The binder covered a patch of the YciI-like protein from Salegentibacter where a helical face, rich in acidic and basic side chains, lay beside a β-strand. The binder was a 121-residue nanobody (VHH). All structures and binding outcomes described here were predicted by computation, and none was tested experimentally.

Target sequence: MNYFILKYSLIPTYMEERGKYRDEHLKLAKDYAERGLLVIGGALADPADEAILVFKTESEKEVAEFARKDPYVQNGLIAKTEIRKWNVVIGNCFEG

Starting design: QVQLVETGGGLVQPGGSLRLSCAASGFIDDNPPMGWARQVPGKGLEWVSYIFDDGSTKYQDSVKGRFTISRDNAKSTVYLQMNSLKPEDTAVYYCATLQFNEEKHELEWSWGQGTQVTVSS

Structure prediction before any mutation:
């Protein structure tokens, strides 16, 4: 198991457009969290122009699968989707 | 390096059927999830249907029950069976897939050139 960062760059109209897809998006995120794959996630504040999601998975393929199933990505609310492996060194949210 | 080629578009009367095909080439590993989007005249691009690598499918509400997406992994081909077509289904239909670009660390859309579907009496 490795840690990965999924970073969404949100389109300028994201807050106006997300409502149609938000329930499905949150359902997907909650499913991954209950399976122990999504560790923590949320949008940045002031401005809310990015979202950061931290995954604990075997590879970036599982993170890519999440993003491909995400209605926000499917419906063009996300301008850029980045996935980076994260070499975690310190914190109290992980078990080594 | 992924190439997507759509075929099967054309002119059909309301209530008719068409089957779109999308042949994919240039994939090195497993076939990624594939889907269909359409550009409706005077509107933006909208997603129609997806099929994922585990065989699960998703449909936009406006086509549910009328359109069926399927996949032939041996031919690297995805199909969209469109039944009970309506004038509002008139659009350019694009095959698409979302692939990970390892050099950029980004998911990127790959699109075909599109095929015209026209539903008119």
């Amino acid at each position: 198991m490795n840690y990965f960062i999924l970073k969404y760059s949100l389109i300028p109209t994201y807050m106006e457009e997300r409502g149609k897809y938000r329930d499905e998006h949150l359902k997907l995120a909650k499913d991954y969290a209950e399976r122990g794959l999504l560790v923590i996630g949320g949008a940045l504040a002031d401005p809310a122009d990015e979202a950061i999601l931290v995954f604990k998975t075997e590879s970036e393929k599982e993170v890519a699968e999440f993003a491909r199933k995400d209605p926000y990505v499917q419906n063009g609310l996300i301008a850029k989707t980045e996935i980076r492996k994260w070499n975690v060194v310190i914190g109290n949210c992980f078990e080594g | 390096q992924v190439q997507l080629v759509e075929t099967g578009g054309g002119l059909v009367q309301p209530g008719g059927s068409l089957r779109l095909s999308c042949a994919a080439s240039g994939f090195i590993d497993d076939n990624p999830p594939m889907g269909w989007a359409r550009q409706v005249p005077g509107k933006g691009l909208e997603w129609v249907s997806y099929i994922f690598d585990d065989g699960s499918t998703k449909y936009q509400d406006s086509v549910k029950g009328r359109f069926t997406i399927s996949r032939d992994n041996a031919k690297s081909t995805v199909y969209l069976q469109m039944n009970s077509l309506k004038p509002e289904d008139t659009a350019v239909y694009y095959c698409a897939t979302l692939q990970f670009n390892e050099e950029k660390h980004e998911l990127e859309w790959s699109w075909g050139q599109g095929t015209q579907v026209t539903v008119s009496s």

Residues were numbered sequentially along each chain, without an antibody numbering scheme. At the outset, CDR1 and CDR2 faced the target's helical residues, including Glu65, Arg68, Lys69 and Gln74, while CDR3 reached from Arg68 to the strand running from Lys80 to Arg84. Each design was made from, and compared with, the best one so far, called the parent.

In terms of predicted binding, H105D was a step backward from the parent. In CDR3, His105 had paired its backbone with that of target Ile83 and rested against target Arg84. With aspartate, no reliable binding pose was found. A negative charge might seem suited to arginine, but the loss of the ring's flat packing surface may have mattered more.

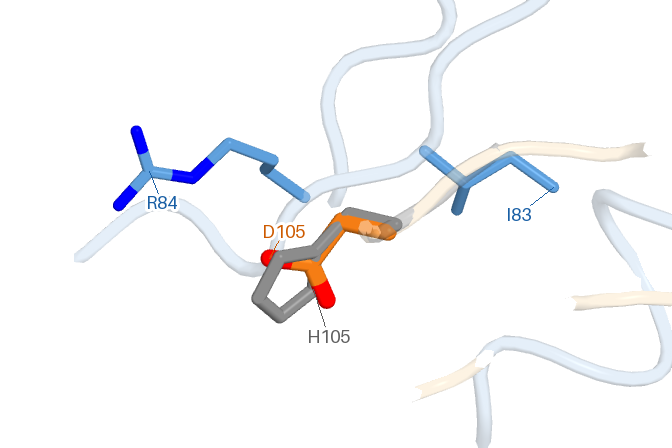
H105D beside target Ile83 and Arg84, with the old side chain in gray, the new one in orange and target residues in blue. Here and below, any dashes link polar atoms that lie close in one sampled model; a bond that most other predictions lack is treated as absent in the text.

For F52H, the computed binding verdict was unfavorable. Phe52 in CDR2 had lain against target Lys69, and the histidine design could not be placed on the target with confidence. The smaller, more polar ring was probably a poorer partner for the lysine's hydrocarbon stem.

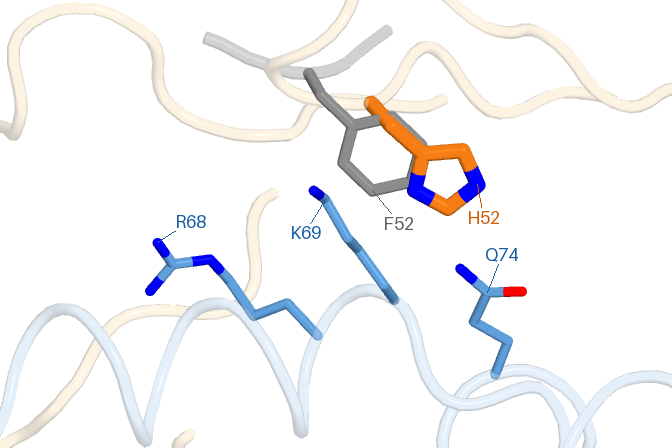
F52H with target Arg68, Lys69 and Gln74.

With L107S, the binder was expected to bind much less tightly. Leu107 in CDR3 had bridged helix and strand, touching target Ala64, Thr81 and Ile83 and forming a backbone hydrogen bond with Thr81. Serine gave no dependable pose, presumably because it was too small and polar to fill this largely nonpolar site.

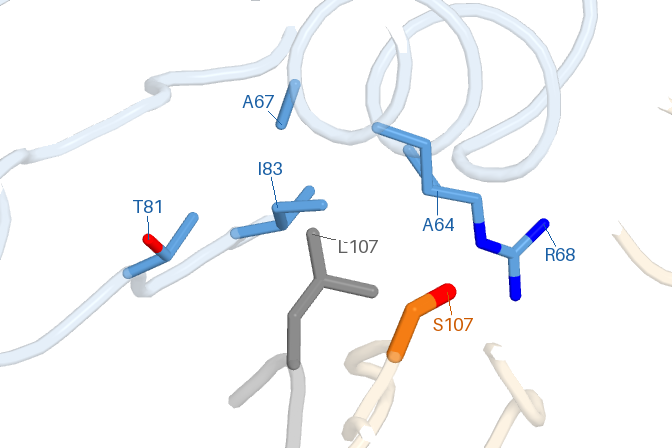
L107S laid onto the parent's pose, with target Ala64, Ala67, Arg68, Thr81 and Ile83.

In modelled binding, F52Y was an improvement over the parent. Tyrosine kept the contact with target Lys69, also packed against target Arg68, and hydrogen-bonded to target Gln74. Elsewhere in the binder, Asp53 gained a salt bridge to Arg68, while Tyr50 lost contact with Gln74. The hydroxyl appeared to add a polar contact without sacrificing the ring, and the change was carried forward.

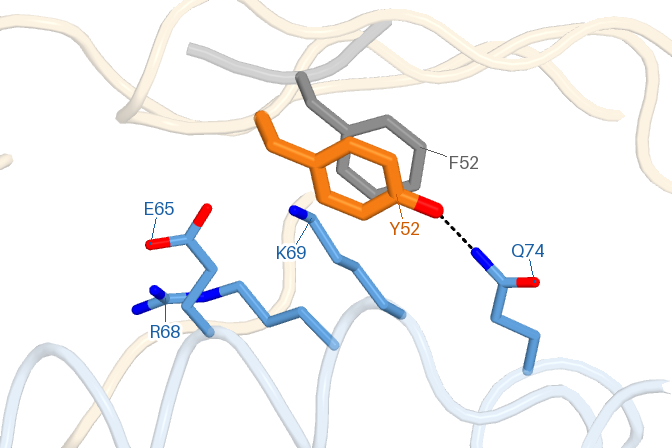
F52Y with target Glu65, Arg68, Lys69 and Gln74.

The predicted verdict on E106S was strongly unfavorable. Glu106 in CDR3 had lain along target Lys80, close to the like charge of target Glu82. Serine removed that possible repulsion, yet left the binder without a well-defined pose. The long acidic side chain's fit with Lys80 may have outweighed the cost of being near Glu82.

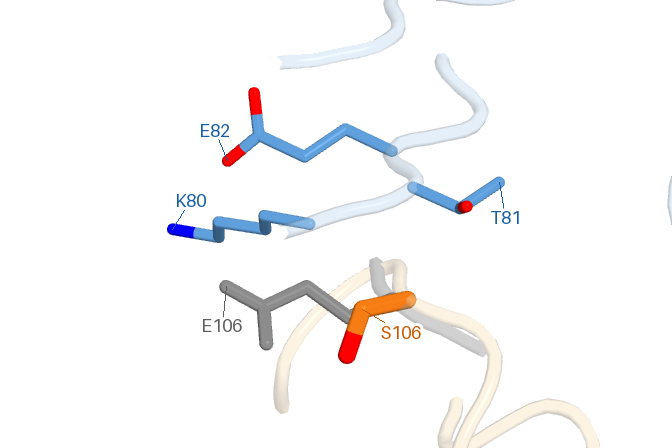
E106S with target Lys80, Thr81 and Glu82.

With D54E, binding was predicted to be much weaker. Asp54 in CDR2 had formed a salt bridge with target Lys69 while sitting near target Glu65. Glutamate preserved the charge, but no reliable complex emerged. The extra methylene may have misplaced the carboxylate or disturbed the CDR2 turn, although the contacts did not explain so large an effect.

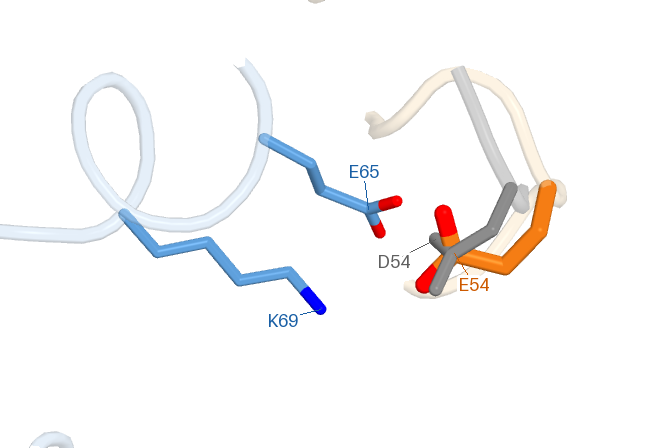
D54E laid onto the parent's pose, with target Glu65 and Lys69.

In computed binding, Y52T was a large step backward. Tyr52 had packed against target Arg68 and Lys69 and hydrogen-bonded to target Gln74, whereas the threonine design had no settled pose. A hydroxyl on a short, branched side chain apparently could not replace the ring's reach and surface.

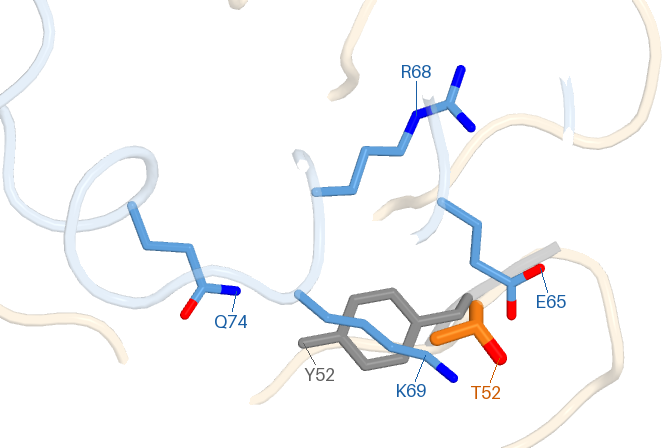
Y52T laid onto the parent's pose, with target Glu65, Arg68, Lys69 and Gln74.

For P33S, the modelled binding verdict was favorable. Pro33 in CDR1 had only packed against target Arg68. Serine kept that contact and hydrogen-bonded to target Glu65 through both backbone and side chain, plausibly because it offered an amide hydrogen and a hydroxyl that proline lacked.

Neighboring binder residues also adjusted: Pro32 met Arg68, Tyr50 returned to target Gln74, and Asp54 no longer lay close to Glu65. Tyr52 and Asp53 gave up their contacts with Arg68, and Asp53 settled against Glu65. This design became the parent.

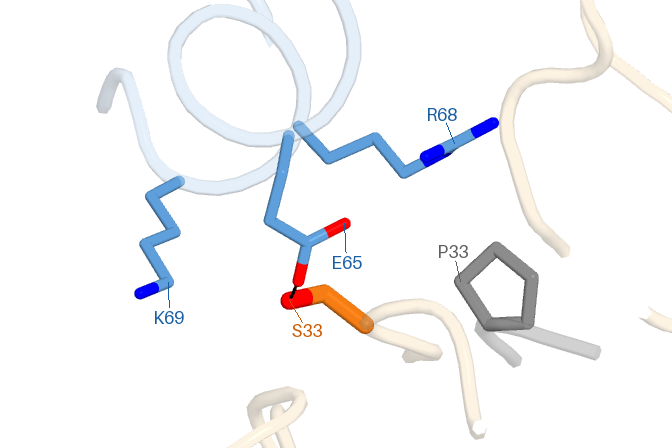
P33S with target Glu65, Arg68 and Lys69.

With W109K, the binder was expected to bind less tightly. Trp109 in CDR3 had rested on target Val73, which lysine only grazed. Binder Glu106 gained a salt bridge to target Lys80, and CDR3 added packing elsewhere, but binder Ser33 lost its hydrogen bonds to target Glu65. A flexible, charged chain probably covered the valine less well than the broad indole ring.

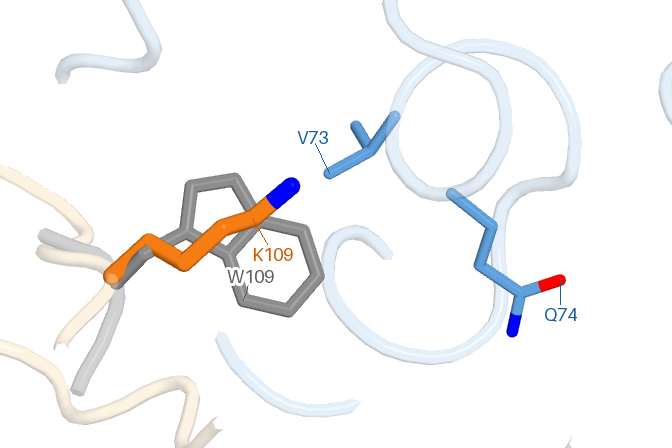
W109K with target Val73 and Gln74.

In terms of predicted binding, L98Y fell behind the parent. Leu98 in CDR3 had packed against target Arg68 and hydrogen-bonded to it through the backbone. Tyrosine kept both interactions, reached target Val73 and hydrogen-bonded to target Thr81. However, binder Pro32 and Tyr50 lost their packing, and Ser33 lost its backbone bond to target Glu65. The bulky ring may have gained local contacts at the expense of the other loops' fit.

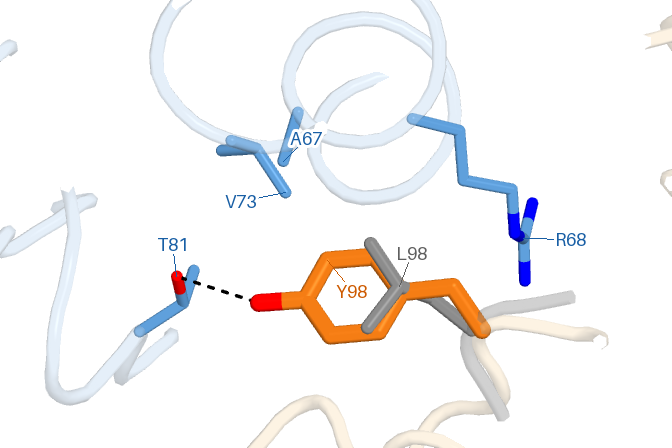
L98Y with target Ala67, Arg68, Val73 and Thr81.

The computed verdict on Y50L was neutral. Leucine packed against target Gln74 as Tyr50 had, suggesting that this CDR2 contact required neither a ring nor a hydroxyl. The parent was retained.

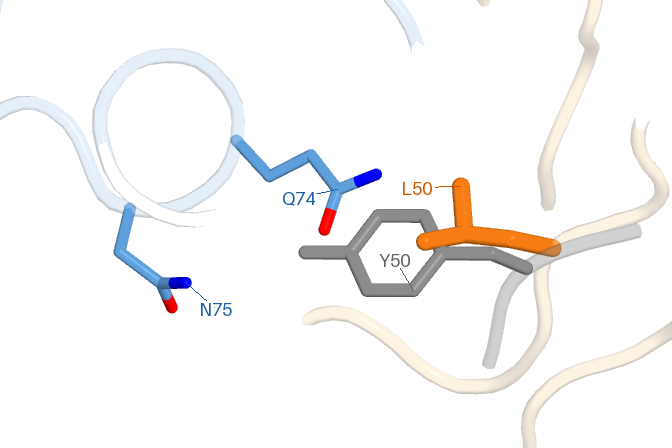
Y50L with target Gln74 and Asn75.

With L98P, binding was expected to be far weaker. Leucine had held target Arg68 through both side chain and backbone, and proline yielded no trustworthy pose. Its ring probably restricted the backbone at the base of CDR3 while also offering less reach for packing.

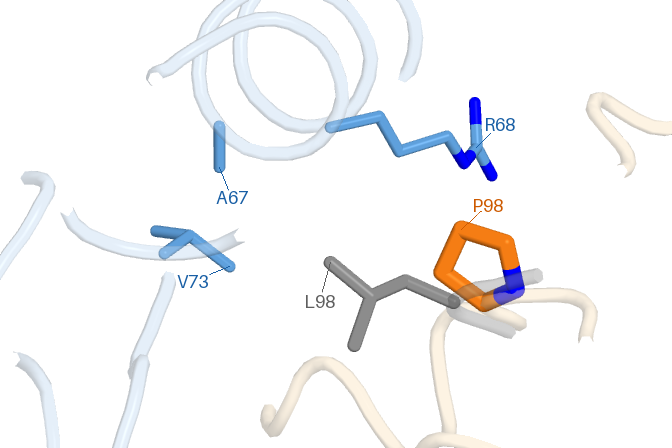
L98P with target Ala67, Arg68 and Val73.

In modelled binding, H105F was neither a gain nor a loss, and it was not kept. Like histidine, phenylalanine paired its backbone with target Ile83 and lay against target Arg84. Taken with the aspartate design, this suggested that a flat ring mattered more here than histidine's polar atoms.

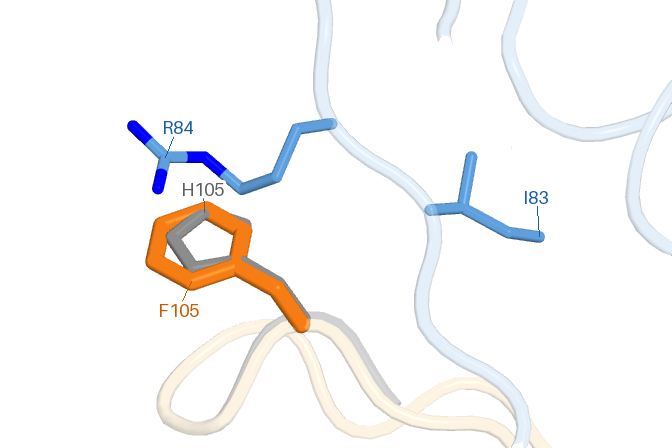
H105F with target Ile83 and Arg84.

For L98M, the predicted binding verdict was neutral. Methionine preserved leucine's packing and backbone bond with target Arg68 and extended to target Val73. Meanwhile, binder Phe100 lost contact with target Glu60, and binder Leu107 with target Ile83. A flexible nonpolar chain thus seemed acceptable, with gains and losses roughly balanced, and leucine stayed.

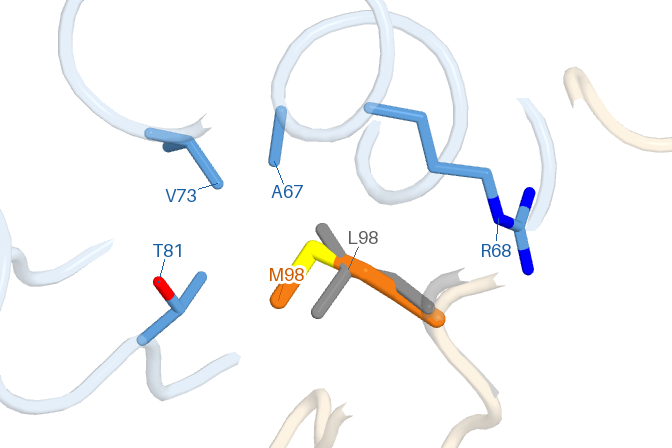
L98M with target Ala67, Arg68, Val73 and Thr81.

With Y52F, the binder was expected to bind about as tightly as the parent. Both rings packed against target Lys69. The salt bridge to that lysine passed from binder Asp53 to Asp54, while Pro32 left target Arg68 and Ser33 lost its backbone bond to target Glu65. In this Ser33-containing parent, Tyr52 no longer showed a hydrogen bond to target Gln74, which may explain why its hydroxyl now mattered little. Tyrosine was retained.

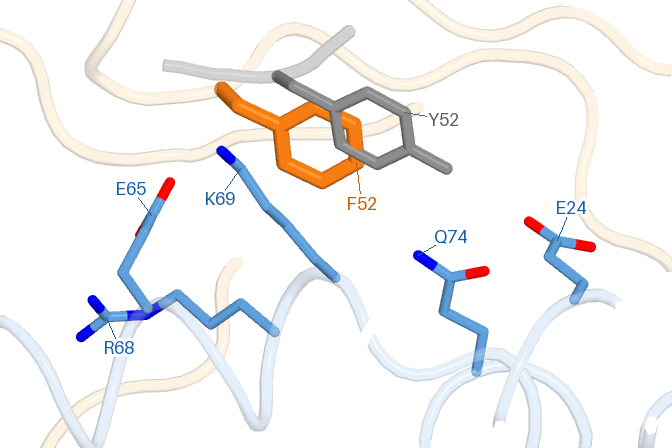
Y52F with target Glu24, Glu65, Arg68, Lys69 and Gln74.

In computed binding, L98E was a major setback. Leucine's contacts with target Arg68 gave way to a design with no credible pose, even though glutamate could in principle pair with arginine. The position probably needed a nonpolar group against the arginine's stem and accommodated a charge poorly.

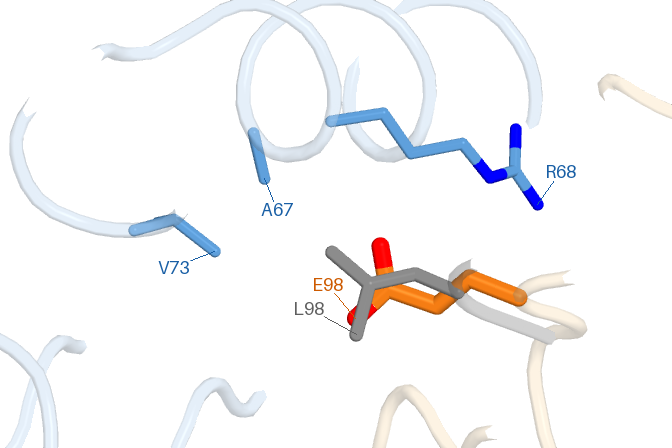
L98E with target Ala67, Arg68 and Val73.

The modelled verdict on K58H was unfavorable. Lys58 in CDR2 had packed against target Glu24, formed a salt bridge with it and hydrogen-bonded to target Gln74. Histidine, shorter and mostly uncharged, made no lasting contact with the target. Binder Asp53 gained a salt bridge to target Arg68, but Pro32 and Tyr50 lost their packing and Ser33 its backbone bond. Lysine's length and charge both seemed useful at this edge of the site.

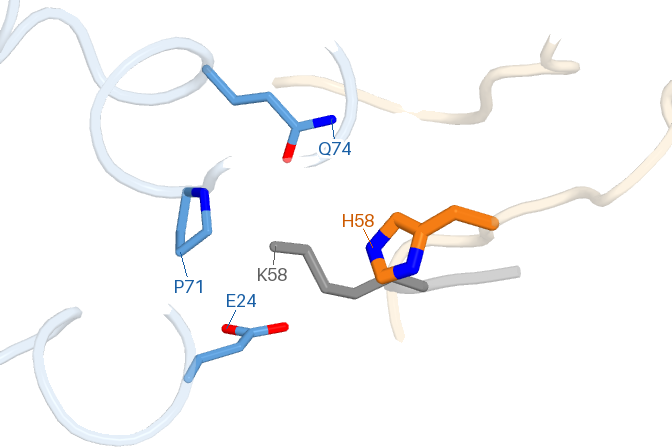
K58H with target Glu24, Pro71 and Gln74.

With W109Q, the binder was predicted to bind less tightly. Tryptophan's contact with target Val73 disappeared, and glutamine found no steady partner. Binder Asp54 and Glu106 gained salt bridges to target Lys69 and Lys80, respectively, but Ser33 again lost its hydrogen bonds to target Glu65. Since a neutral replacement also fared poorly, the missing indole was a likelier cause of both results at this position than lysine's charge.

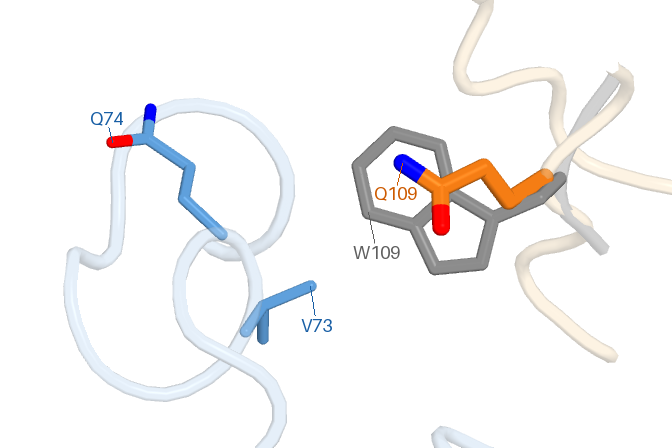
W109Q with target Val73 and Gln74.

In terms of predicted binding, Q99I was an improvement over the parent, and it was kept. Gln99 in CDR3 had only brushed target Arg68, and isoleucine did the same, so the contacts did not explain the gain. One possibility was that the β-branched side chain favored an extended backbone between Leu98 and Phe100, both of which engaged the target.

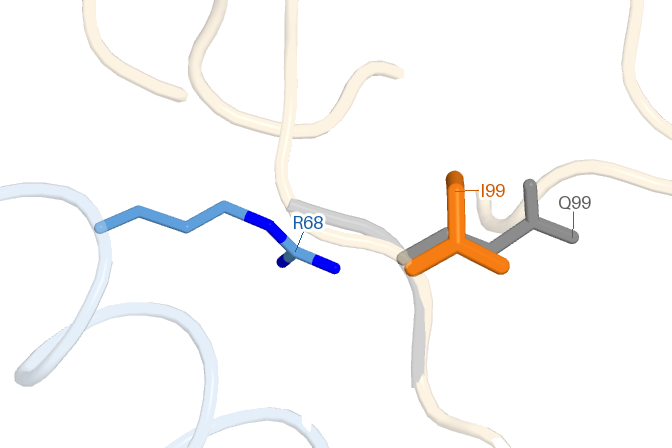
Q99I with target Arg68.

The best design overall carried P33S/F52Y/Q99I. It was predicted to bind far better than the starting design, although confidence in its modelled interface was only moderate.

Final design: QVQLVETGGGLVQPGGSLRLSCAASGFIDDNPSMGWARQVPGKGLEWVSYIYDDGSTKYQDSVKGRFTISRDNAKSTVYLQMNSLKPEDTAVYYCATLIFNEEKHELEWSWGQGTQVTVSS

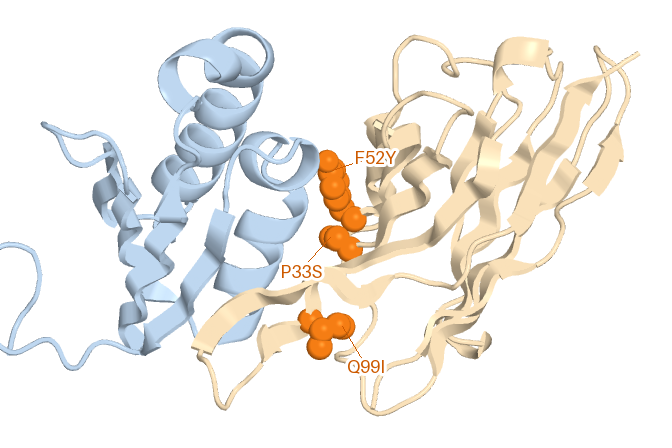
The final complex, with the target in pale blue, the binder in pale orange and the side chains changed by P33S/F52Y/Q99I as orange spheres.

Along the target's strand, the predictions favored a CDR3 that paired its backbone with Thr81 and Ile83. This loop did best with a ring at binder position 105 against target Arg84, glutamate at 106 beside target Lys80, and leucine at 107 between helix and strand. On the helical face, the predictions favored leucine or methionine at binder position 98 against target Arg68, tryptophan at 109 over target Val73, and tyrosine or phenylalanine at 52 against target Lys69. The preferred polar partners were binder Ser33 for target Glu65 and binder Lys58 for target Glu24 and Gln74. Aspartate was favored over glutamate at binder position 54 and isoleucine over glutamine at 99, for reasons that remained uncertain, while position 50 accepted either tyrosine or leucine.

The predictions argued against smaller or more polar replacements at the main packing positions, and against proline or a bulky ring at binder position 98. They also disfavored trading a packing residue for an acid simply because a target arginine was nearby. Despite its many charges, this surface appeared to want nonpolar cover along the stems of its basic side chains, together with well-placed hydrogen bonds and salt bridges.